Mutating a nanobody against a bacterial DUF4442 domain-containing protein

The target, a bacterial DUF4442 domain-containing protein: MNKTQWGTTLKLWAFAWWKIPLIAWVSPKLLFLDNQRAVIKIALPRRTKNHLHSMYFGALCVGADITGGIHMMHFLSAQLGKVSFAFKDFSAEFIRRPEADVYFTCEDGPLIEATLKNAALSKERENVLVNIIATTPSLSALDPVARFTLTLSVKYK

The starting nanobody, numbered sequentially rather than by an antibody scheme: QVQLVESGGGVVQPGRSLRLSCAASGFTIKYNRMGWYRQAPGKQRELVASIFLVVGITNYADSVKGRFTISRDNSKNTMYLQMNSLKPEDTAVYYCAKLSITSGGDPKYWGQGTQVTVSS

Co-folded model of the target and the binder:
């Protein structure tokens, strides 16, 4: 993890610890972030497990939430205080039991960037639908354990 | 521009070894999902080995597990496939690829491929 990604990880932890204790409990780790994609890891210790020795679906939802959110924040950067954003909706398809550390990937960076540009021009609330794929690479190279569709909603103040 | 160049293929007898190389340019292999695919005549391409991001988690197809080893040299931006105990069924064109999980299909970027032929 380079210095920029480490700095963003610290900001994520500080935000989670201050504002959303559930996110802190899940302990997400930023592995990669650029204009194209974001990758978040959530480990499978006891605190994220369900009774079937798999990651609790609530922790999966936190992972998807954070991955979409951090990718949005990446483009906002210094403008974060000038924008109101929230999730409009959230859907999940659970495909197989996540029996190892889970990695969440968003590859919709260009779509997010375009939506933010439109919101700045229109001054209206703009929505972007993003896809988050959850995988367990230690068990399977490509097979997802879950798919998420999030609608991120943004308006410039 | 993303480019992938495979090398190291050839004709070998069963039981012998080959080492394939994949030189990458236009991106850093360390921060990406990388994989080796193969395509035997009349068959679809299949993923035989992969290496995941900076953490370096590897996966292998059951047919090659224990015989093939994927590795990388990040200073040379190069990925390798060490193929030991080769069998005639390993005969195929081998491709390195940059994987994308959300596309749902074959990787967008492939090398040209390198032929591996295992015959007595």
């Amino acid at each position: 993890m380079n210095k920029t990604q480490w700095g963003t990880t610290l900001k994520l932890w500080a935000f989670a610890w201050w504002k959303i204790p559930l996110i802190a409990w899940v302990s997400p780790k930023l592995l990669f972030l650029d204009n194209q994609r974001a990758v978040i890891k959530i480990a499978l210790p006891r605190r994220t497990k369900n009774h079937l020795h798999s990651m609790y679906f609530g922790a999966l939802c936190v992972g998807a939430d954070i991955t979409g959110g951090i990718h949005m924040m990446h483009f906002l950067s210094a403008q974060l205080g000038k924008v109101s954003f929230a999730f409009k909706d959230f859907s999940a398809e659970f495909i197989r039991r996540p029996e190892a550390d889970v990695y969440f990937t968003c590859e919709d960076g260009p779509l997010i960037e375009a939506t933010l540009k439109n919101a700045a021009l229109s001054k209206e609330r703009e929505n972007v639908l993003v896809n988050i794929i959850a995988t367990t690479p230690s068990l399977s190279a490509l097979d997802p354990v879950a798919r998420f569709t999030l609608t991120l909603s943004v308006k410039y103040k | 521009q993303v480019q992938l160049v495979e090398s190291g293929g050839g004709v070998v007898q069963p039981g012998r070894s080959l080492r394939l190389s994949c030189a990458a340019s236009g991106f850093t292999i360390k921060y990406n999902r990388m994989g080796w695919y193969r395509q035997a005549p009349g068959k679809q391409r299949e993923l035989v080995a992969s290496i995941f991001l900076v953490v370096g988690i590897t996966n292998y197809a059951d047919s090659v597990k224990g015989r093939f080893t994927i590795s990388r040299d990040n200073s040379k931006n190069t990925m390798y496939l060490q193929m030991n105990s080769l069998k005639p069924e390993d005969t195929a064109v081998y491709y390195c690829a940059k994987l994308s999980i959300t596309s749902g299909g074959d990787p967008k970027y492939w090398g040209q491929g390198t032929q591996v032929t295992v015959s007595s």

All structures and changes in binding described here are computed predictions, not measurements.

Round 1. We begin with K30S/I57V/S103R. In the binder's CDR2, Ile57 rests on target Tyr103, Pro137 and Ser138, while binder Lys30 and Ser103 make no lasting contact. In a word, predicted binding is worse, and by a wide margin. The variant has no reliable pose, so the loss cannot be traced to any one mutation, and we keep the starting design.

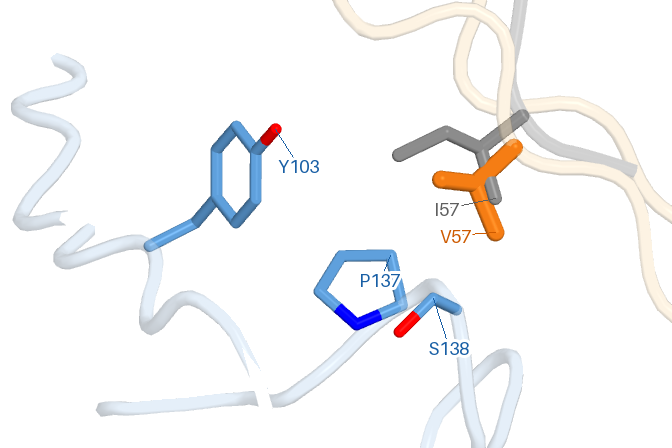
I57V laid onto the earlier pose, with the old side chain gray, the new one orange, and target Tyr103, Pro137 and Ser138 blue. Throughout, dashed lines are the polar contacts of just the one model drawn; only those that persist from model to model count as bonds in the text.

Round 2. V54L/I57V/S103R repeats two of those mutations and enlarges binder Val54, which has no regular partner. In this binder, the combination reduces predicted binding. Placement is again uncertain, and although valine might cover less of the target around Pro137, nothing isolates that effect. The starting design stays.

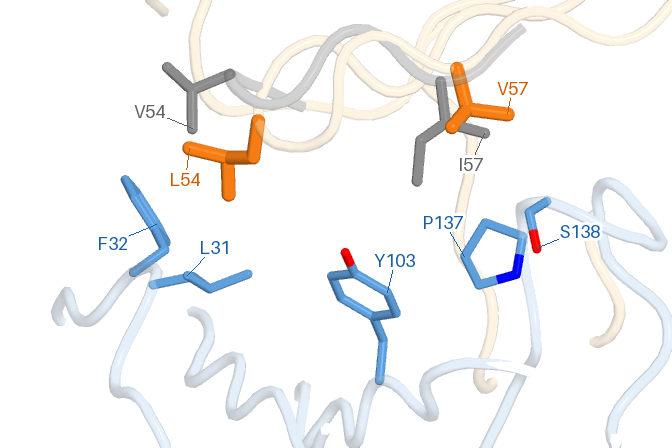
I57V and V54L with target Leu31, Phe32, Tyr103, Pro137 and Ser138.

Round 3. R33M/S103R pairs the Ser103 mutation with replacement of CDR1 Arg33, which only grazes target Thr105 and Thr135. It would seem that this leaves predicted affinity higher, and both mutations carry forward. Met33 settles against target Ala141 and Leu142, while Arg103 finds no steady partner. A neutral, flexible side chain probably suits that nonpolar loop patch better than arginine, though R33M is not tested alone.

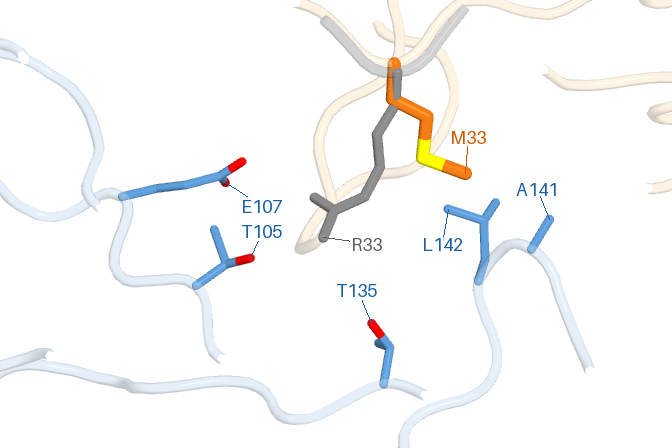
R33M with target Thr105, Thr135, Ala141 and Leu142.

Round 4. Next comes F52V/N59T/G104L. Binder Phe52 lies against target Tyr103 and Pro137, Asn59 hydrogen-bonds to the Pro137 backbone and contacts target Ser140 and Ala141, and Gly104 brushes target Leu142. The variant is predicted to be strongly affinity-lowering. No dependable pose emerges; the shorter threonine may miss the backbone bond, or leucine may crowd CDR3.

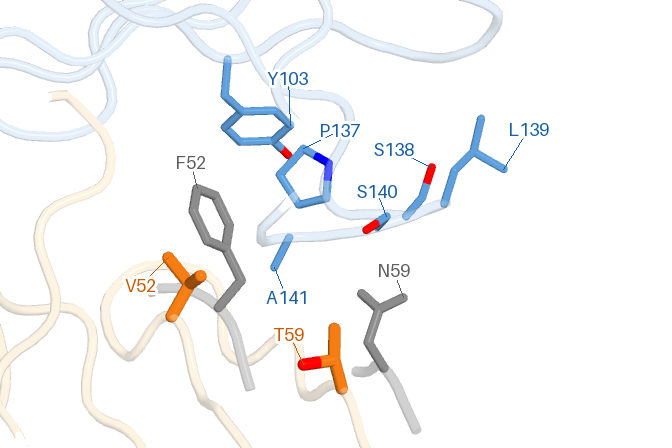
N59T and F52V with target Tyr103 and the loop from Pro137 to Ala141.

Round 5. N32S/F52W/S100Q alters Asn32, which hydrogen-bonds to target Arg37, the Phe52 ring beside target Pro137, and Ser100, now only skimming target Glu107 and Leu142. Computed binding seems far weaker than for the best design so far. Serine may be too short to reach Arg37, but without a credible pose the three effects cannot be separated.

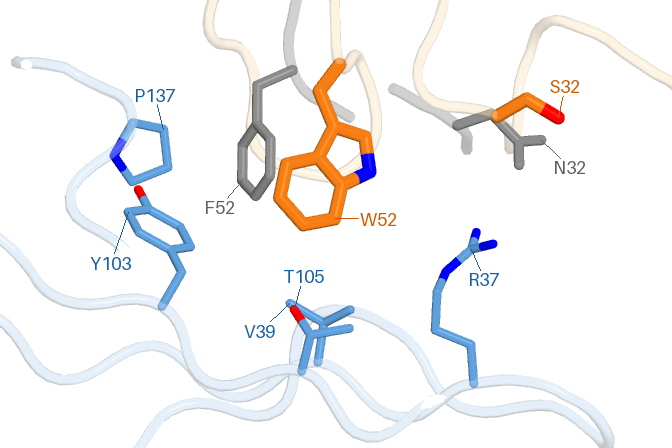
F52W and N32S with target Arg37, Val39, Tyr103 and Pro137.

Round 6. S50D/I101L changes Ser50, at the edge of target Ala141, and CDR3 Ile101, which sits on the target's strand residues Thr105, Ile133 and Thr135 and makes a backbone hydrogen bond to its Glu107. The complex is predicted to hold much less tightly than with the best design so far. Its geometry is unresolved. Aspartate may be costly beside a nonpolar loop, and leucine's different branching may fit the strands poorly.

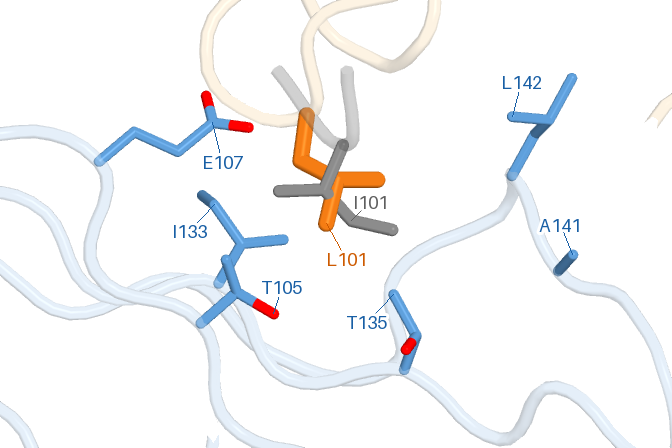
I101L with target Thr105, Glu107, Ile133 and Thr135.

Round 7. Y31S/S50L/S100D replaces two lightly engaged binder serines and Tyr31, which leans on target Phe32 and forms a backbone hydrogen bond to target Arg37. In short, the prediction is much worse. The binder cannot be placed with confidence. Lost packing on Phe32 and repulsion between Asp100 and target Glu107 are both plausible causes.

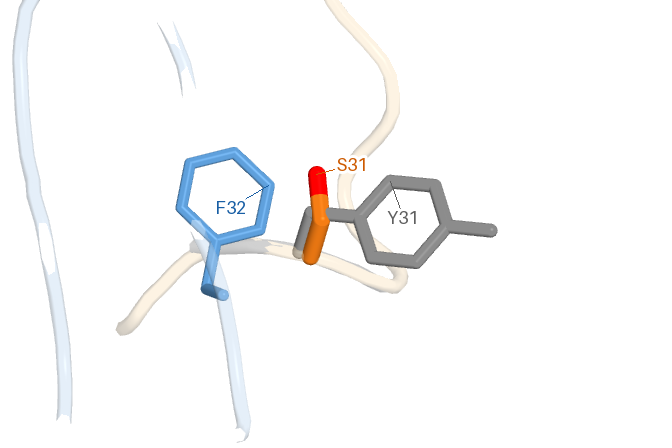
Y31S laid onto the earlier pose beside target Phe32.

Round 8. V55A/I101T/T102E involves Val55, in glancing contact with target Leu31 and Tyr103, Ile101 on the target's strands, and Thr102, which hydrogen-bonds to target Glu107. Together these sharply reduce predicted binding. There is no settled pose to inspect, but Glu102 would replace a hydrogen-bond donor with a like charge beside Glu107, and Thr101 would offer less nonpolar surface.

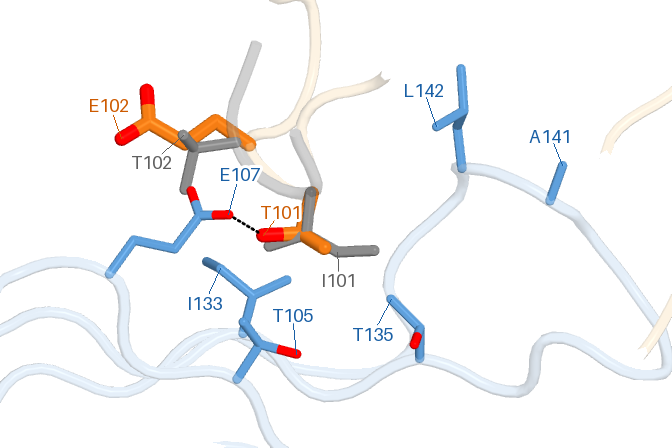
I101T and T102E with target Thr105, Glu107, Ile133 and Thr135.

Round 9. Y31F/S50R removes the hydroxyl from the ring on target Phe32 and puts arginine where serine just reaches target Ala141. This appears to leave computed affinity far lower, with no trustworthy pose. I suspect the bulky, charged Arg50, since every variant at that position has fared badly, although always alongside other mutations.

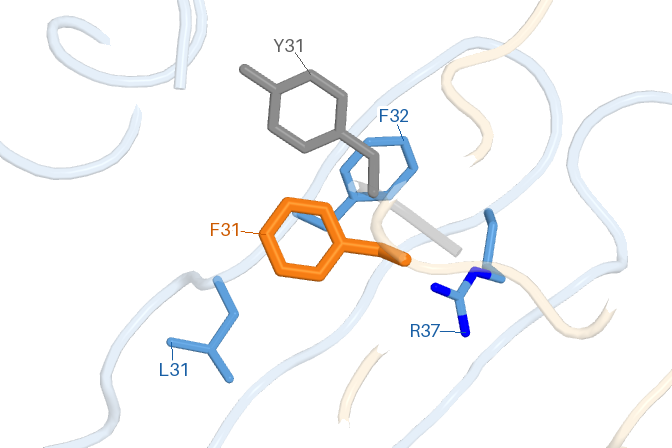
Y31F with target Leu31, Phe32 and Arg37.

Round 10. N32G/T102S changes the binder's hydrogen-bonding partners for target Arg37 and Glu107, respectively. The prediction classes it as affinity-lowering. Ser102 still bonds to Glu107, adding packing and a backbone bond, but Gly32 loses Arg37, as does the backbone bond from binder Tyr31. Binder Lys98 comes close to Arg37, a like charge. Met33 leaves target Ala141 and Leu53 leaves target Val39, while Val54 and Val55 gain target Leu31 and Tyr103. The disruption around Arg37 probably outweighs the gains.

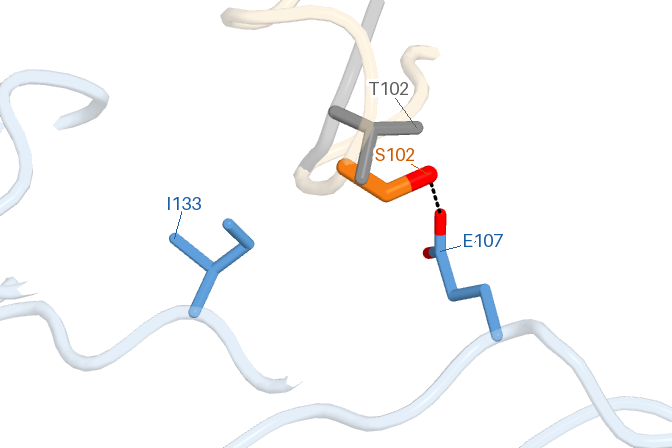
T102S with target Glu107 and Ile133.

Round 11. Y31W/N32T/L53W changes the CDR1 pair facing target Phe32 and Arg37, along with Leu53, which contacts target Val39. Modelled binding seems far below that of the best design so far, and no clear arrangement emerges. Two tryptophans may overcrowd these strands, and threonine may not reproduce asparagine's hydrogen bond.

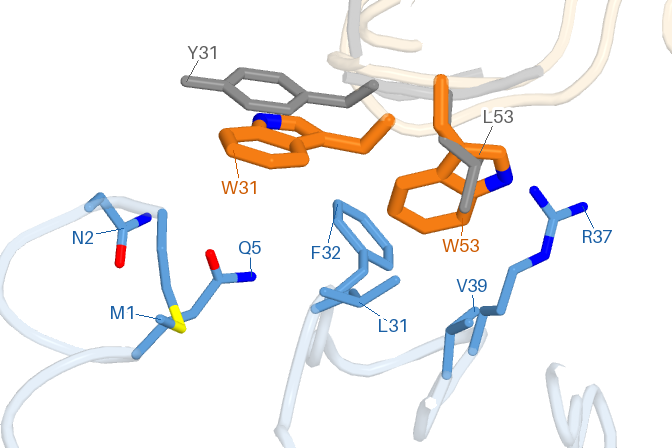
Y31W and L53W with target Leu31, Phe32, Arg37, Val39 and residues of its N-terminus.

Round 12. Y31R/N32R puts arginine at both binder positions that hydrogen-bond to target Arg37. The complex is expected to be much looser than with the best design so far. Repulsion from Arg37 is the natural inference, though there is no reliable structure to support it.

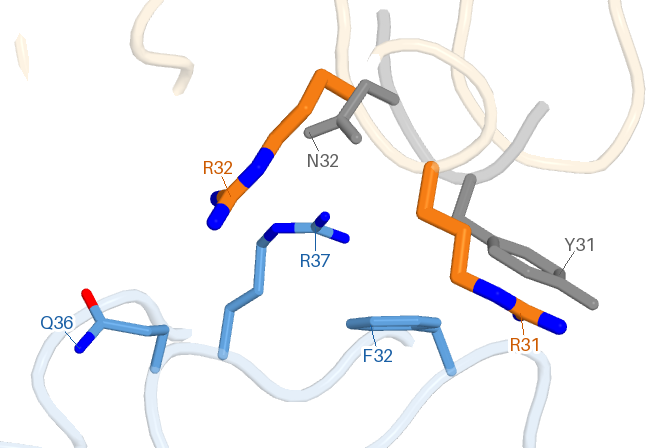
Y31R and N32R with target Phe32, Gln36 and Arg37.

Round 13. F52L/L53M/I101Y swaps three packing residues, which respectively cover target Tyr103 and Pro137, Val39, and the patch around Thr105. Summed up briefly, predicted binding is far worse. The pose is undetermined; tyrosine may be too large for the space Ile101 occupies, but either CDR2 mutation could contribute.

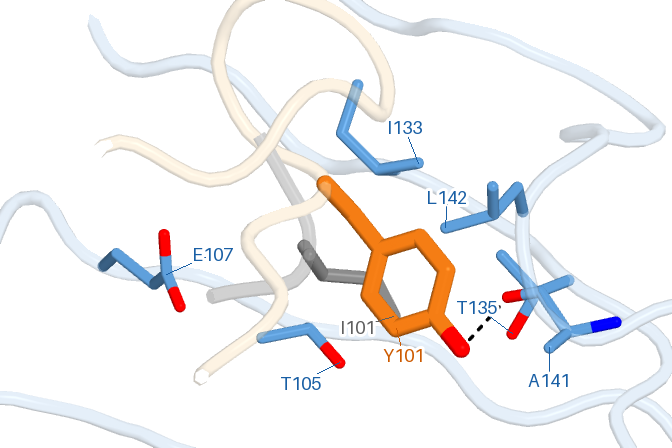
I101Y with target Thr105, Glu107, Ile133 and Thr135.

Round 14. Y31D/F52N/I101V removes the rings lying on target Phe32 and on target Tyr103 and Pro137, and trims Ile101 on the strands. In this binder, the set boosts predicted binding, and all three mutations carry forward. Asp31 keeps the Phe32 contact and the backbone bond to target Arg37. Asn52 has no stable contact, and Val101 retains target Thr105 and Thr135 but loses Ile133 and Glu107. CDR2 redistributes its packing: Val54 gains target Phe32 and Val39, and Val55 gains target Tyr103, while Leu53, Ile57 and Asn59 give up target Val39, Tyr103 and Ser140, respectively. That repacking, or a negative charge near Arg37, could explain the gain.

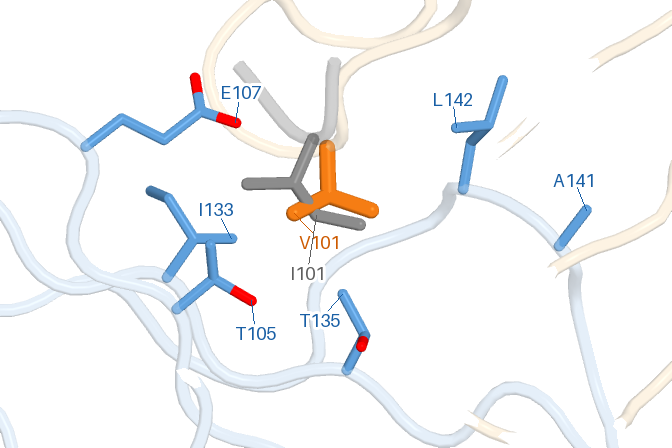
I101V with target Thr105, Glu107, Ile133 and Thr135.

Round 15. N32P/S50N replaces Asn32, still bonded to target Arg37, and Ser50, still barely reaching target Ala141. It would seem to leave predicted affinity much lower, without a convincing pose. Proline lacks asparagine's amide and could distort CDR1, and position 50 may have little room for anything larger than serine.

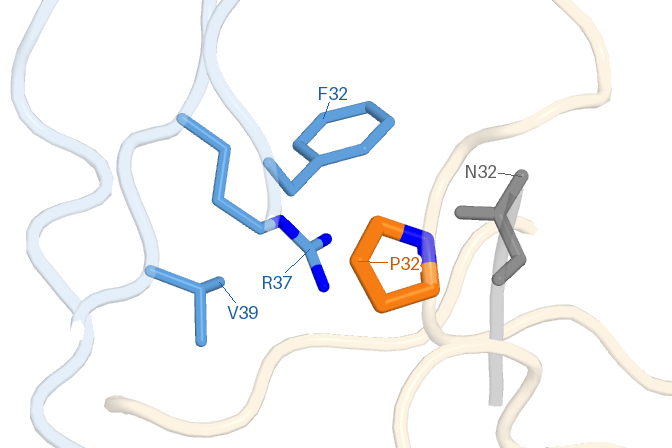
N32P with target Phe32, Arg37 and Val39.

Round 16. N52W/I57V/V101I changes the disengaged Asn52, shortens Ile57 on target Pro137 and Ser138, and reverts Val101 on target Thr105 and Thr135. The variant is predicted to be affinity-enhancing, and all three mutations are kept. Trp52 spans target Val39 and Pro137, and Val57 retains Pro137. Ile101 contacts target Thr105 and Ile133, and both it and Thr102 make backbone bonds to target Glu107. The added packing and bonds probably work together. Trp52 and Val57 each appeared in losing variants, so their value may depend on the surrounding sequence, or other mutations may have caused those losses.

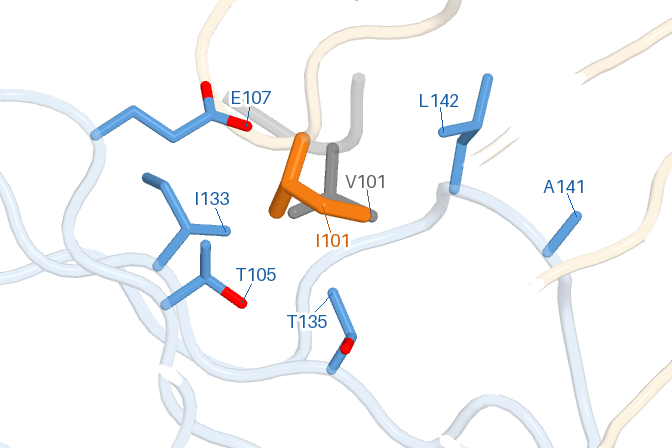
V101I with target Thr105, Glu107, Ile133 and Thr135.

The best design overall comes from round 16 and carries Y31D/R33M/F52W/I57V/S103R: QVQLVESGGGVVQPGRSLRLSCAASGFTIKDNMMGWYRQAPGKQRELVASIWLVVGVTNYADSVKGRFTISRDNSKNTMYLQMNSLKPEDTAVYYCAKLSITRGGDPKYWGQGTQVTVSS

It is predicted to bind far better than the starting nanobody, with moderate confidence in the modelled interface.

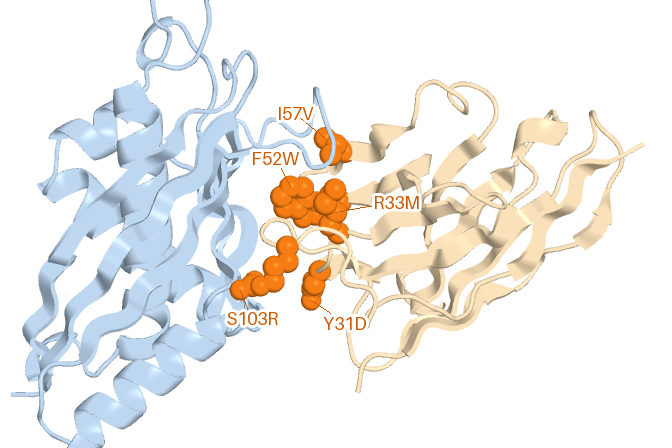
The final complex, with the target pale blue, the binder pale orange, and side chains that differ from the start as orange spheres.

For this target, the predictions favor nonpolar packing between polar anchors at its Arg37 and Glu107. In CDR1, that means Asn32 bonding to Arg37, a residue at 31 that preserves the backbone bond and the contact with target Phe32 (it need not be aromatic), and Met33 joining framework Leu47 on target Leu142. In CDR2, Trp52 and valines at 54, 55 and 57 cover target Leu31, Phe32, Val39, Tyr103 and Pro137, while Asn59 bonds to the Pro137 backbone. In CDR3, they favor a beta-branched hydrophobic residue at 101 and small hydroxyl side chains at 100 and 102 beside Glu107. Binder Arg103 forms salt bridges with target Glu107 and Asp108 in the final model.

The predictions argue against replacing binder Asn32, enlarging Ser50, putting a polar or bulky residue at 101, or bringing like charges toward target Arg37 or Glu107. Every round combines mutations, so each of these preferences remains an inference.